# Editing a nanobody against peptidyl-prolyl cis-trans isomerase C

The target is bacterial peptidyl-prolyl cis-trans isomerase C.

Target sequence: MKAQARHILVKTAAEAEQLKQRIAKGEAFDVLAKKFSTCPSAKRGGDLGEVRPGQLVGSIDQVIFKKALREIHGPIKSKFGYHLVQVFYRD

Starting nanobody, numbered sequentially along the chain: EVQLLESGGGEVQPGGSLRLSCAASGFTFSDYAMSWYRQAPGKQREWVSTIYDNGDTLYAESVKGRFTISRDNAKNTLYLQMSSLRAEDTAVYYCARENEDESSDPFIASYVWGQGTLVTVKP

Modelled complex:
Amino acid sequence: MKAQARHILVKTAAEAEQLKQRIAKGEAFDVLAKKFSTCPSAKRGGDLGEVRPGQLVGSIDQVIFKKALREIHGPIKSKFGYHLVQVFYRD
Amino acid sequence: EVQLLESGGGEVQPGGSLRLSCAASGFTFSDYAMSWYRQAPGKQREWVSTIYDNGDTLYAESVKGRFTISRDNAKNTLYLQMSSLRAEDTAVYYCARENEDESSDPFIASYVWGQGTLVTVKP
Repeated sequence: MKAQARHILVKTAAEAEQLKQRIAKGEAFDVLAKKFSTCPSAKRGGDLGEVRPGQLVGSIDQVIFKKALREIHGPIKSKFGYHLVQVFYRD
Repeated sequence: EVQLLESGGGEVQPGGSLRLSCAASGFTFSDYAMSWYRQAPGKQREWVSTIYDNGDTLYAESVKGRFTISRDNAKNTLYLQMSSLRAEDTAVYYCARENEDESSDPFIASYVWGQGTLVTVKP
């Protein structure tokens, strides 16, 4: 089992929600990830590449393997802040 | 300190059943996703199943329909009910909880592992 996903990590729920709305209005997810995400994946537009179950923290792992494809999910709280997650493929 | 103690392994004939338990202590069990992994001799450790804190479950394709993961948060215990066991299920089975230590990648999980319990399915 594996998936392909991308995400944005920010410090507050308000920041995450603002970015989610900007994406809904047409701004590019990868551009916003490069500008605002605090995770190393920001350099790749938030791209997580291929992900397997248990590889990421449980709150994100659940979204990647249980939630609807293509939707922007979040804000999702973790001990690291707040995430927006989009899953493209899951087998 | 975090401790995970597996039990319930043993020898079984093909088609048989076993129930594994993992007694957890030293953390708030109900806050964590819990997983089972297994390692056959000479092979890499492989993921078997996860149960999330909200009760959702996920299974490796090789065990789907034969294994059931469950948890009892009141007893701080993770379970794996195994049925229709096959020779290829022979492995040491490990209980795992994500480890929230300080790493350079703040969202990639690492794991606290139990000592393992051996399951042998006779040929």

All structures and binding outcomes here are computed predictions, not measurements.

## The CDR3 and CDR2 loops

Problem: The starting nanobody is the first reference, and its placement on the target is too uncertain to assign contacts. What do the CDR3 edits P106S and A109P do together?

Solution: The candidate comes out behind in the prediction and also lacks a reliable placement. Moving a proline may change the loop's shape, but neither edit can be blamed alone.

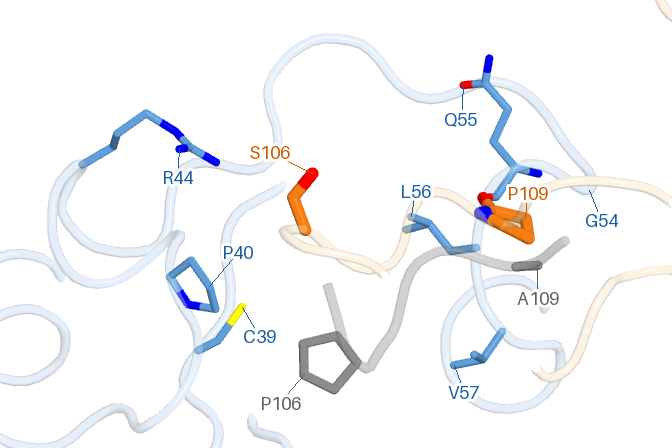
P106S and A109P with target C39, P40 and G54 to V57, showing old side chains in gray, new ones in orange and target residues in blue. These views use one predicted model apiece and draw its polar contacts as dashes; the description keeps to bonds found in a majority of the models.

Problem: L58V shortens a hydrophobic CDR2 side chain whose partners are unknown. Does the length matter?

Solution: Computed binding stays about level, and the reference is kept. With the placement still unsettled, contacts offer no explanation.

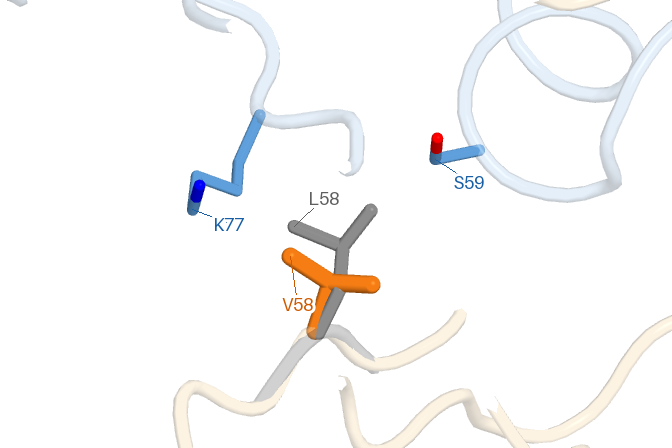
L58V with target S59 and K77, the old binder overlaid on the new pose.

Problem: D56N removes a negative charge from CDR2, again where no contacts can be assigned. How does the amide compare with the acid?

Solution: It makes a poorer predicted binder. The two side chains are similar in shape, so charge may matter, though no dependable structure shows how.

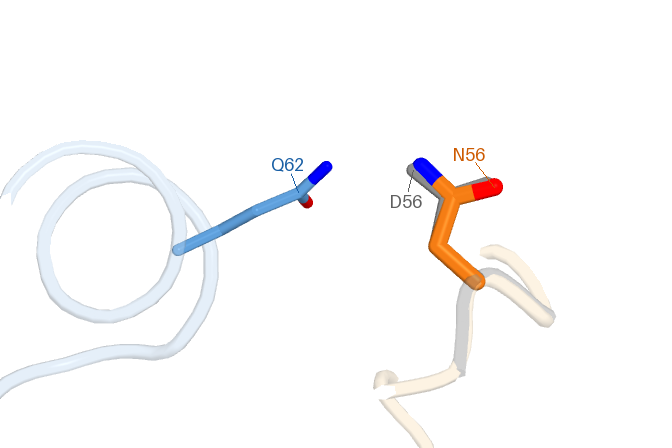
D56N with target Q62, the old binder overlaid on the new pose.

Problem: The binder's D105, in CDR3, has no established partner either. What follows from D105T?

Solution: Computed binding goes down, and the docking remains uncertain. The loop may prefer aspartate's charge or shape to a neutral, branched threonine.

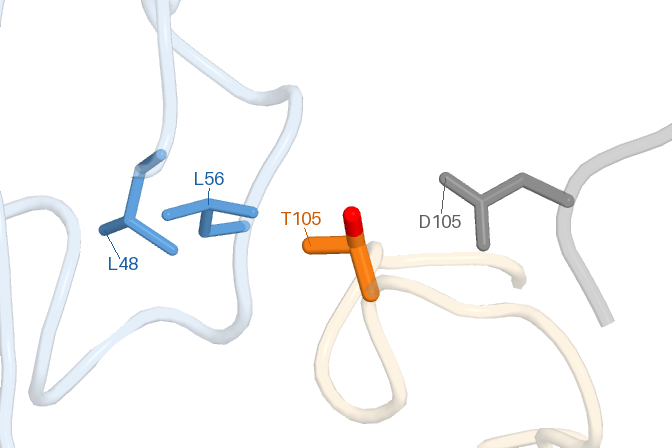
D105T with target L48 and L56, the old binder overlaid on the new pose.

Problem: N54Y replaces a small CDR2 amide, its contacts unknown, with an aromatic ring. Which way does the prediction move?

Solution: The candidate underperforms in silico. There is no trustworthy model of its interface from which to read a cause.

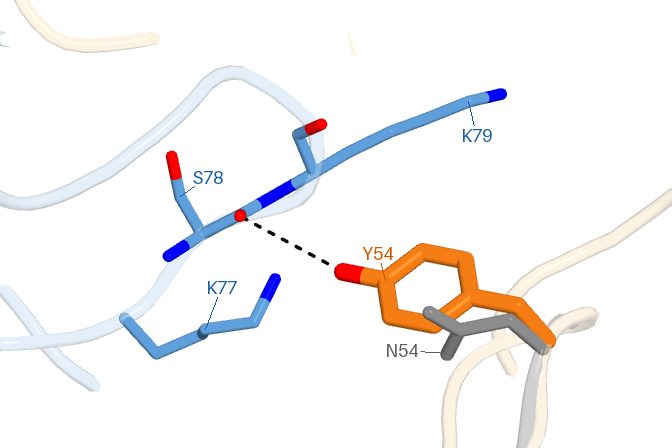
N54Y with target K77, S78 and K79, the old binder overlaid on the new pose.

Problem: D105Q returns to the unplaced CDR3 aspartate. How does a longer, neutral side chain fare?

Solution: It falls behind the reference in the prediction, with no clear placement. Threonine and glutamine differ in shape but both remove the charge, which suggests that the acid is useful.

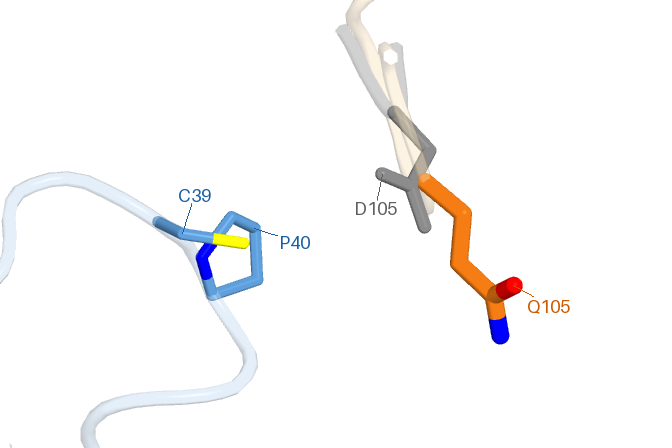
D105Q with target C39 and P40.

Problem: Y52F removes a hydroxyl in CDR2, while F107I trades a ring for a branched aliphatic group in CDR3. Neither old residue has reliable contacts. What is their joint effect?

Solution: The candidate comes out ahead in the prediction and becomes the reference, carrying both edits forward. The binder now has a defined position, with its F52 against target K77, S78 and K79. Its I107 nestles among target H7, L48, L56, I60 and H83 and makes a backbone-to-backbone hydrogen bond with target V57. Isoleucine plausibly fits this largely hydrophobic pocket better than phenylalanine, though the comparison cannot divide the credit between the edits.

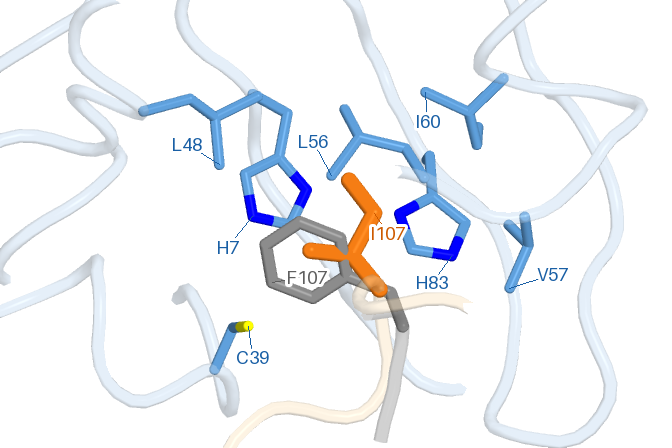
F107I with target H7, L48, L56, V57, I60 and H83.

## The flanks of binder I107, and position 58 in CDR2

Problem: Binder P106 rests on target C39 and F80. Binder A109 lies against target L56 and shares a backbone hydrogen bond with target Q55. What happens when P106W and A109M enlarge both?

Solution: Computed binding drops sharply, and the complex loses its defined arrangement. Crowding beside the pocket or the loss of proline's rigidity could be responsible, and the two edits are not separated.

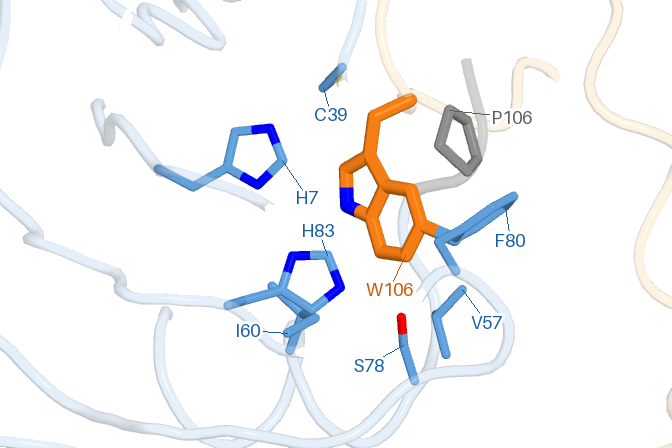
P106W with target H7, C39, F80 and H83.

Problem: In the reference, binder L58 leans on target K77. What does the polar edit L58Q do?

Solution: The candidate performs about equally in silico, so leucine stays. Q58 keeps the contact with target K77 and hydrogen bonds to that residue's backbone and to target S59. The new bonds may only repay the cost of taking an amide out of water.

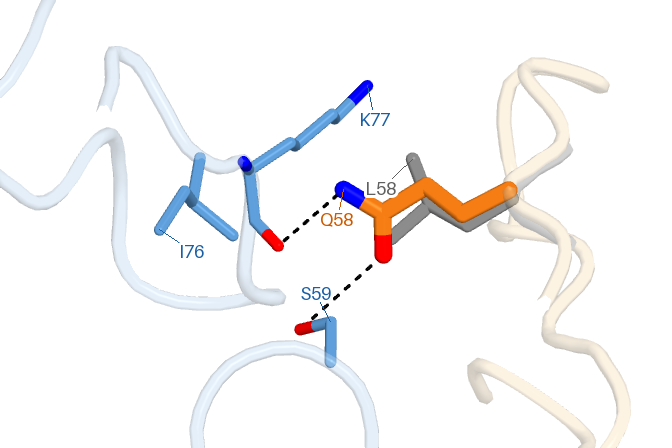
L58Q with target S59, I76 and K77.

Problem: Binder Y111, in CDR3, only grazes target V57 and G58. What is the effect of shrinking it with Y111N?

Solution: The result is a poorer predicted binder that cannot be placed reliably. Such light contacts hardly explain the loss, so the ring may also support the loop's shape.

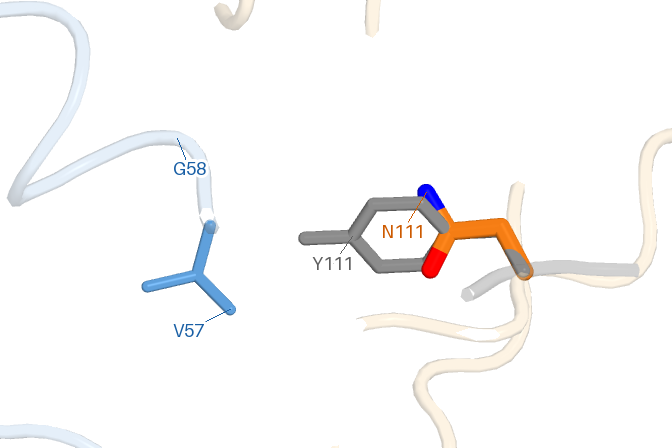
Y111N with target V57 and G58, the variant overlaid on the earlier design's pose.

Problem: A109Y changes only the binder alanine that touches target L56 and pairs with the backbone of target Q55. How does a ring do here?

Solution: It lands far behind in the prediction, and the docking becomes uncertain. Where two backbones run this close, there is probably little room for a large side chain.

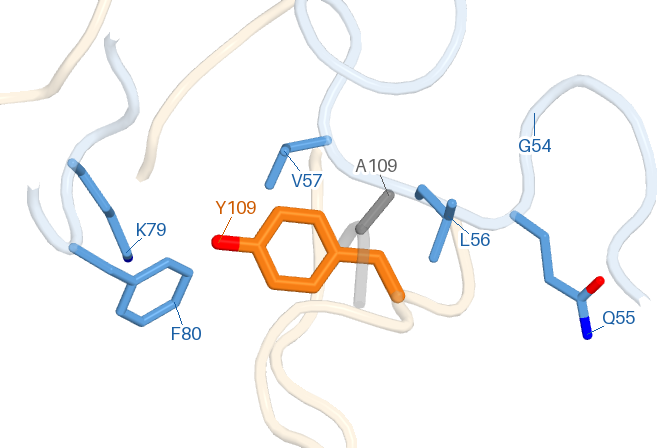
A109Y with target G54 to V57, K79 and F80.

Problem: Binder N99, in CDR3, has no lasting contact with the target, while A109 meets target Q55 and L56. What do N99G and A109P do as a pair?

Solution: Computed binding is essentially unchanged, and neither edit is kept. G99 brushes target K79. P109, which has no backbone NH to donate, loses the hydrogen bond but sits against target Q55, L56 and V57. Elsewhere, binder E102 gains contact with target F80 and binder P106 with target L9, while binder E100 stops packing against target K79. These gains and losses may cancel.

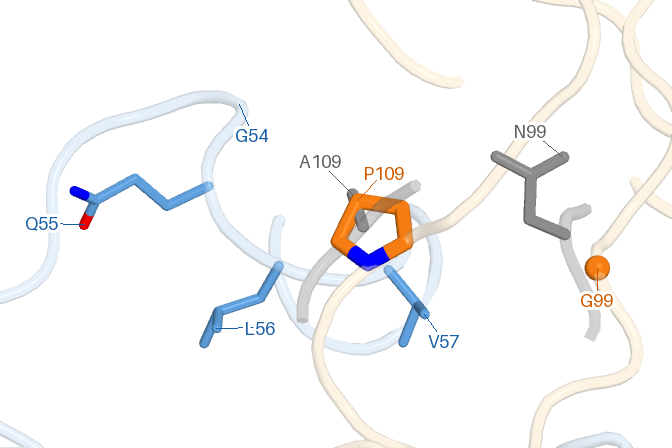
N99G and A109P with target G54 to V57.

Problem: N99F puts a large hydrophobic group at that same binder position, where asparagine has no steady partner. Does the prediction respond?

Solution: The candidate underperforms in silico and has no dependable placement. No direct contact of the old residue explains this, but the ring might disturb how CDR3 folds.

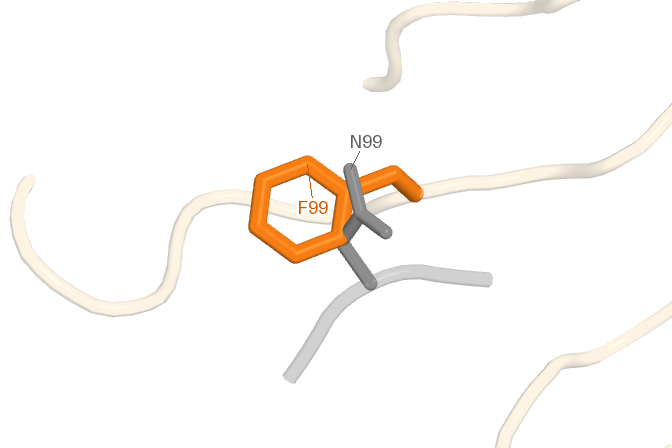
N99F, with no target residue near enough to be drawn.

Problem: Y111R swaps the binder ring that skims target V57 and G58 for a long, positive side chain. How does it compare?

Solution: Computed binding goes down steeply, and the binder's position is no longer clear. Both a small and a long polar replacement lose ground, which points to a role for the aromatic ring itself.

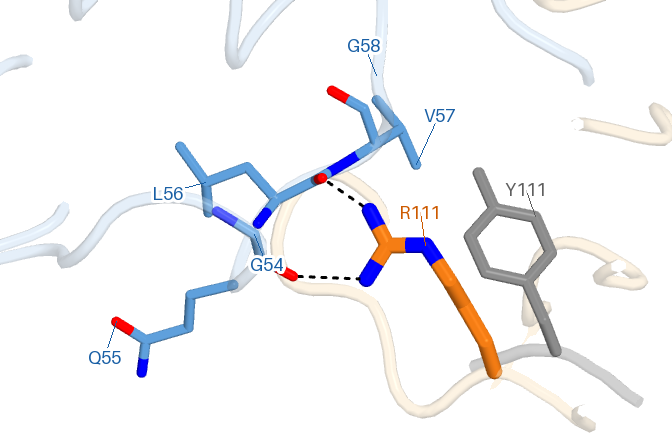
Y111R with target G54 to G58.

## CDR1 and its neighbouring loops

Problem: Binder A33, in CDR1, makes no consistent contact with the target. What comes of A33H?

Solution: The candidate outperforms the reference in silico and replaces it, so H33 is carried forward. The histidine lies against target G58 and hydrogen bonds to the backbone of target S59. The binder also shifts: its framework W47 leaves target G58, S59 and Q62 for P53, and its F52 now meets target D61 and Q62. Glycine leaves the nearby backbone exposed, which probably suits a flat, polar ring, although the shift may contribute too.

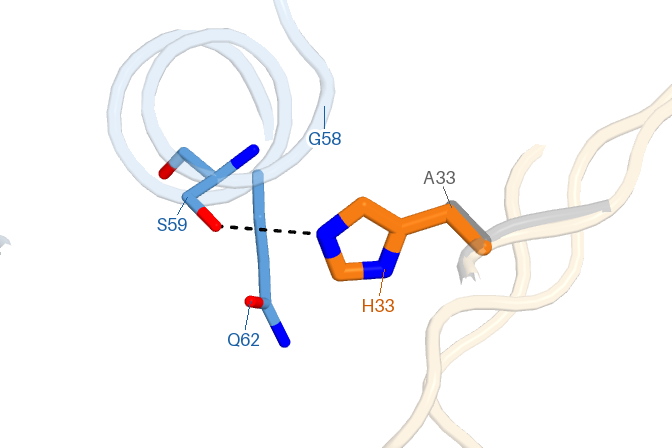
A33H with target G58, S59 and Q62, the old binder overlaid on the new pose.

Problem: Binder E100, in CDR3, hydrogen bonds through its backbone to target K79. Does changing the side chain with E100I matter?

Solution: This is a far poorer predicted binder, with no settled placement. A backbone bond alone does not explain that. Glutamate may complement the lysine's positive charge, or branched isoleucine may bend the loop out of position.

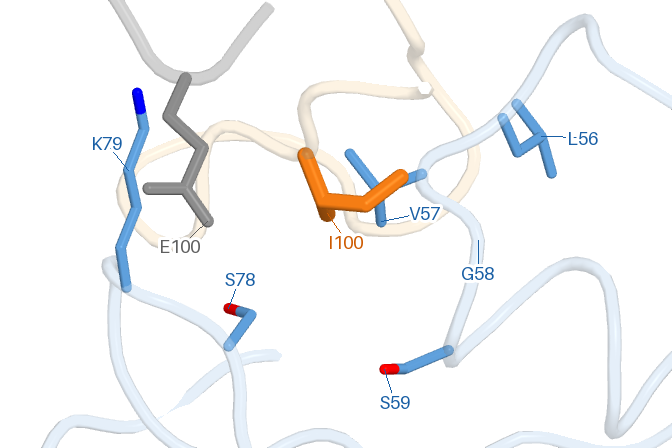
E100I with target L56 to S59, S78 and K79, the variant overlaid on the earlier design's pose.

Problem: Since the shift, binder L58 lies against target F65 and K66. What does the broader ring system of L58W bring?

Solution: The candidate comes out far behind in the prediction, and its contacts cannot be assigned. Valine and glutamine are tolerated in earlier references, so excess bulk is a likely cause, though those comparisons precede the shift.

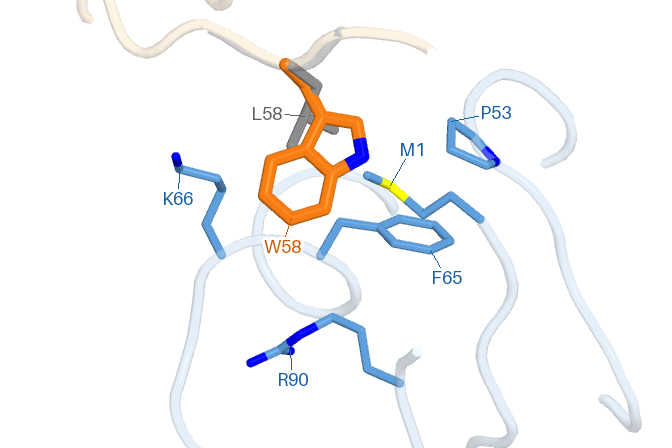
L58W with target M1, P53, F65 and K66, the variant overlaid on the earlier design's pose.

Problem: Binder F52 sits against target D61 and Q62. F52Y restores the starting tyrosine. What difference does one hydroxyl make?

Solution: Computed binding goes up by a wide margin, and the candidate becomes the reference. Y52 keeps both contacts, hydrogen bonds to target D61 and also reaches target K66. Binder L58 leaves that lysine and picks up target M1 and P53. The likely reason for the gain is that the hydroxyl gives the target's carboxylate a donor that phenylalanine cannot supply.

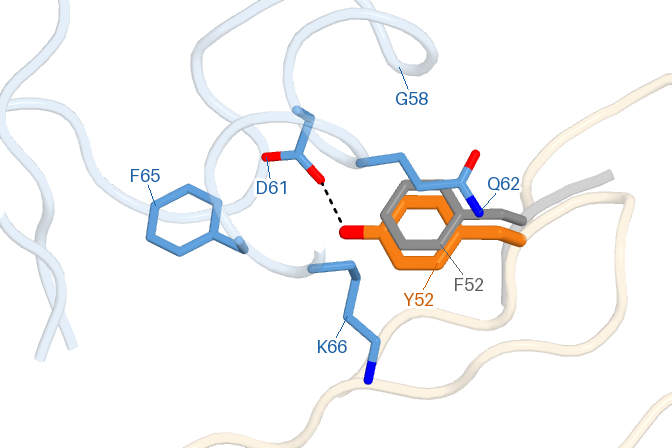
F52Y with target D61, Q62, F65 and K66.

## The whole interface

The best design overall is this last reference, which differs from the start by A33H and F107I. It is a far better predicted binder than the starting nanobody, and its interface is modelled with moderate confidence.

Final sequence: EVQLLESGGGEVQPGGSLRLSCAASGFTFSDYHMSWYRQAPGKQREWVSTIYDNGDTLYAESVKGRFTISRDNAKNTLYLQMSSLRAEDTAVYYCARENEDESSDPIIASYVWGQGTLVTVKP

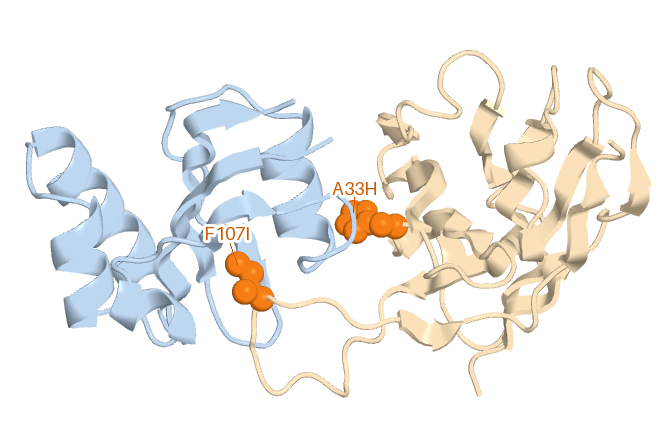
The final complex, with the target in pale blue, the binder in pale orange and the side chains changed by A33H and F107I as orange spheres.

The predictions favor a CDR3 that places a branched hydrophobic residue, I107, in the pocket lined by target H7, C39, L48, L56 and I60. Compact neighbours go with it: binder P106 against target L9, C39, P40 and F80, and binder A109 against target L56. The backbones of I107 and A109 pair with those of target V57 and Q55. Further along, tyrosine is preferred at binder position 111, which in the final model hydrogen bonds to the backbone of target G54.

Along the target helix from G58 to K66, the predictions favor rings that can also form hydrogen bonds, with binder H33 over target G58 and binder Y52 bonded to target D61. Binder N54 and D56 add hydrogen bonds to target Q62. A medium-sized side chain suits binder position 58, where leucine touches target M1, P53 and F65.

The edits to avoid, on these predictions, are large aromatic groups at binder positions 54, 58, 99 and 109, enlarging 106 and 109 together, and exchanging Y111 for asparagine or arginine. The binder's acidic D56, E100 and D105 are best kept, since every neutral replacement tried there lowers computed binding.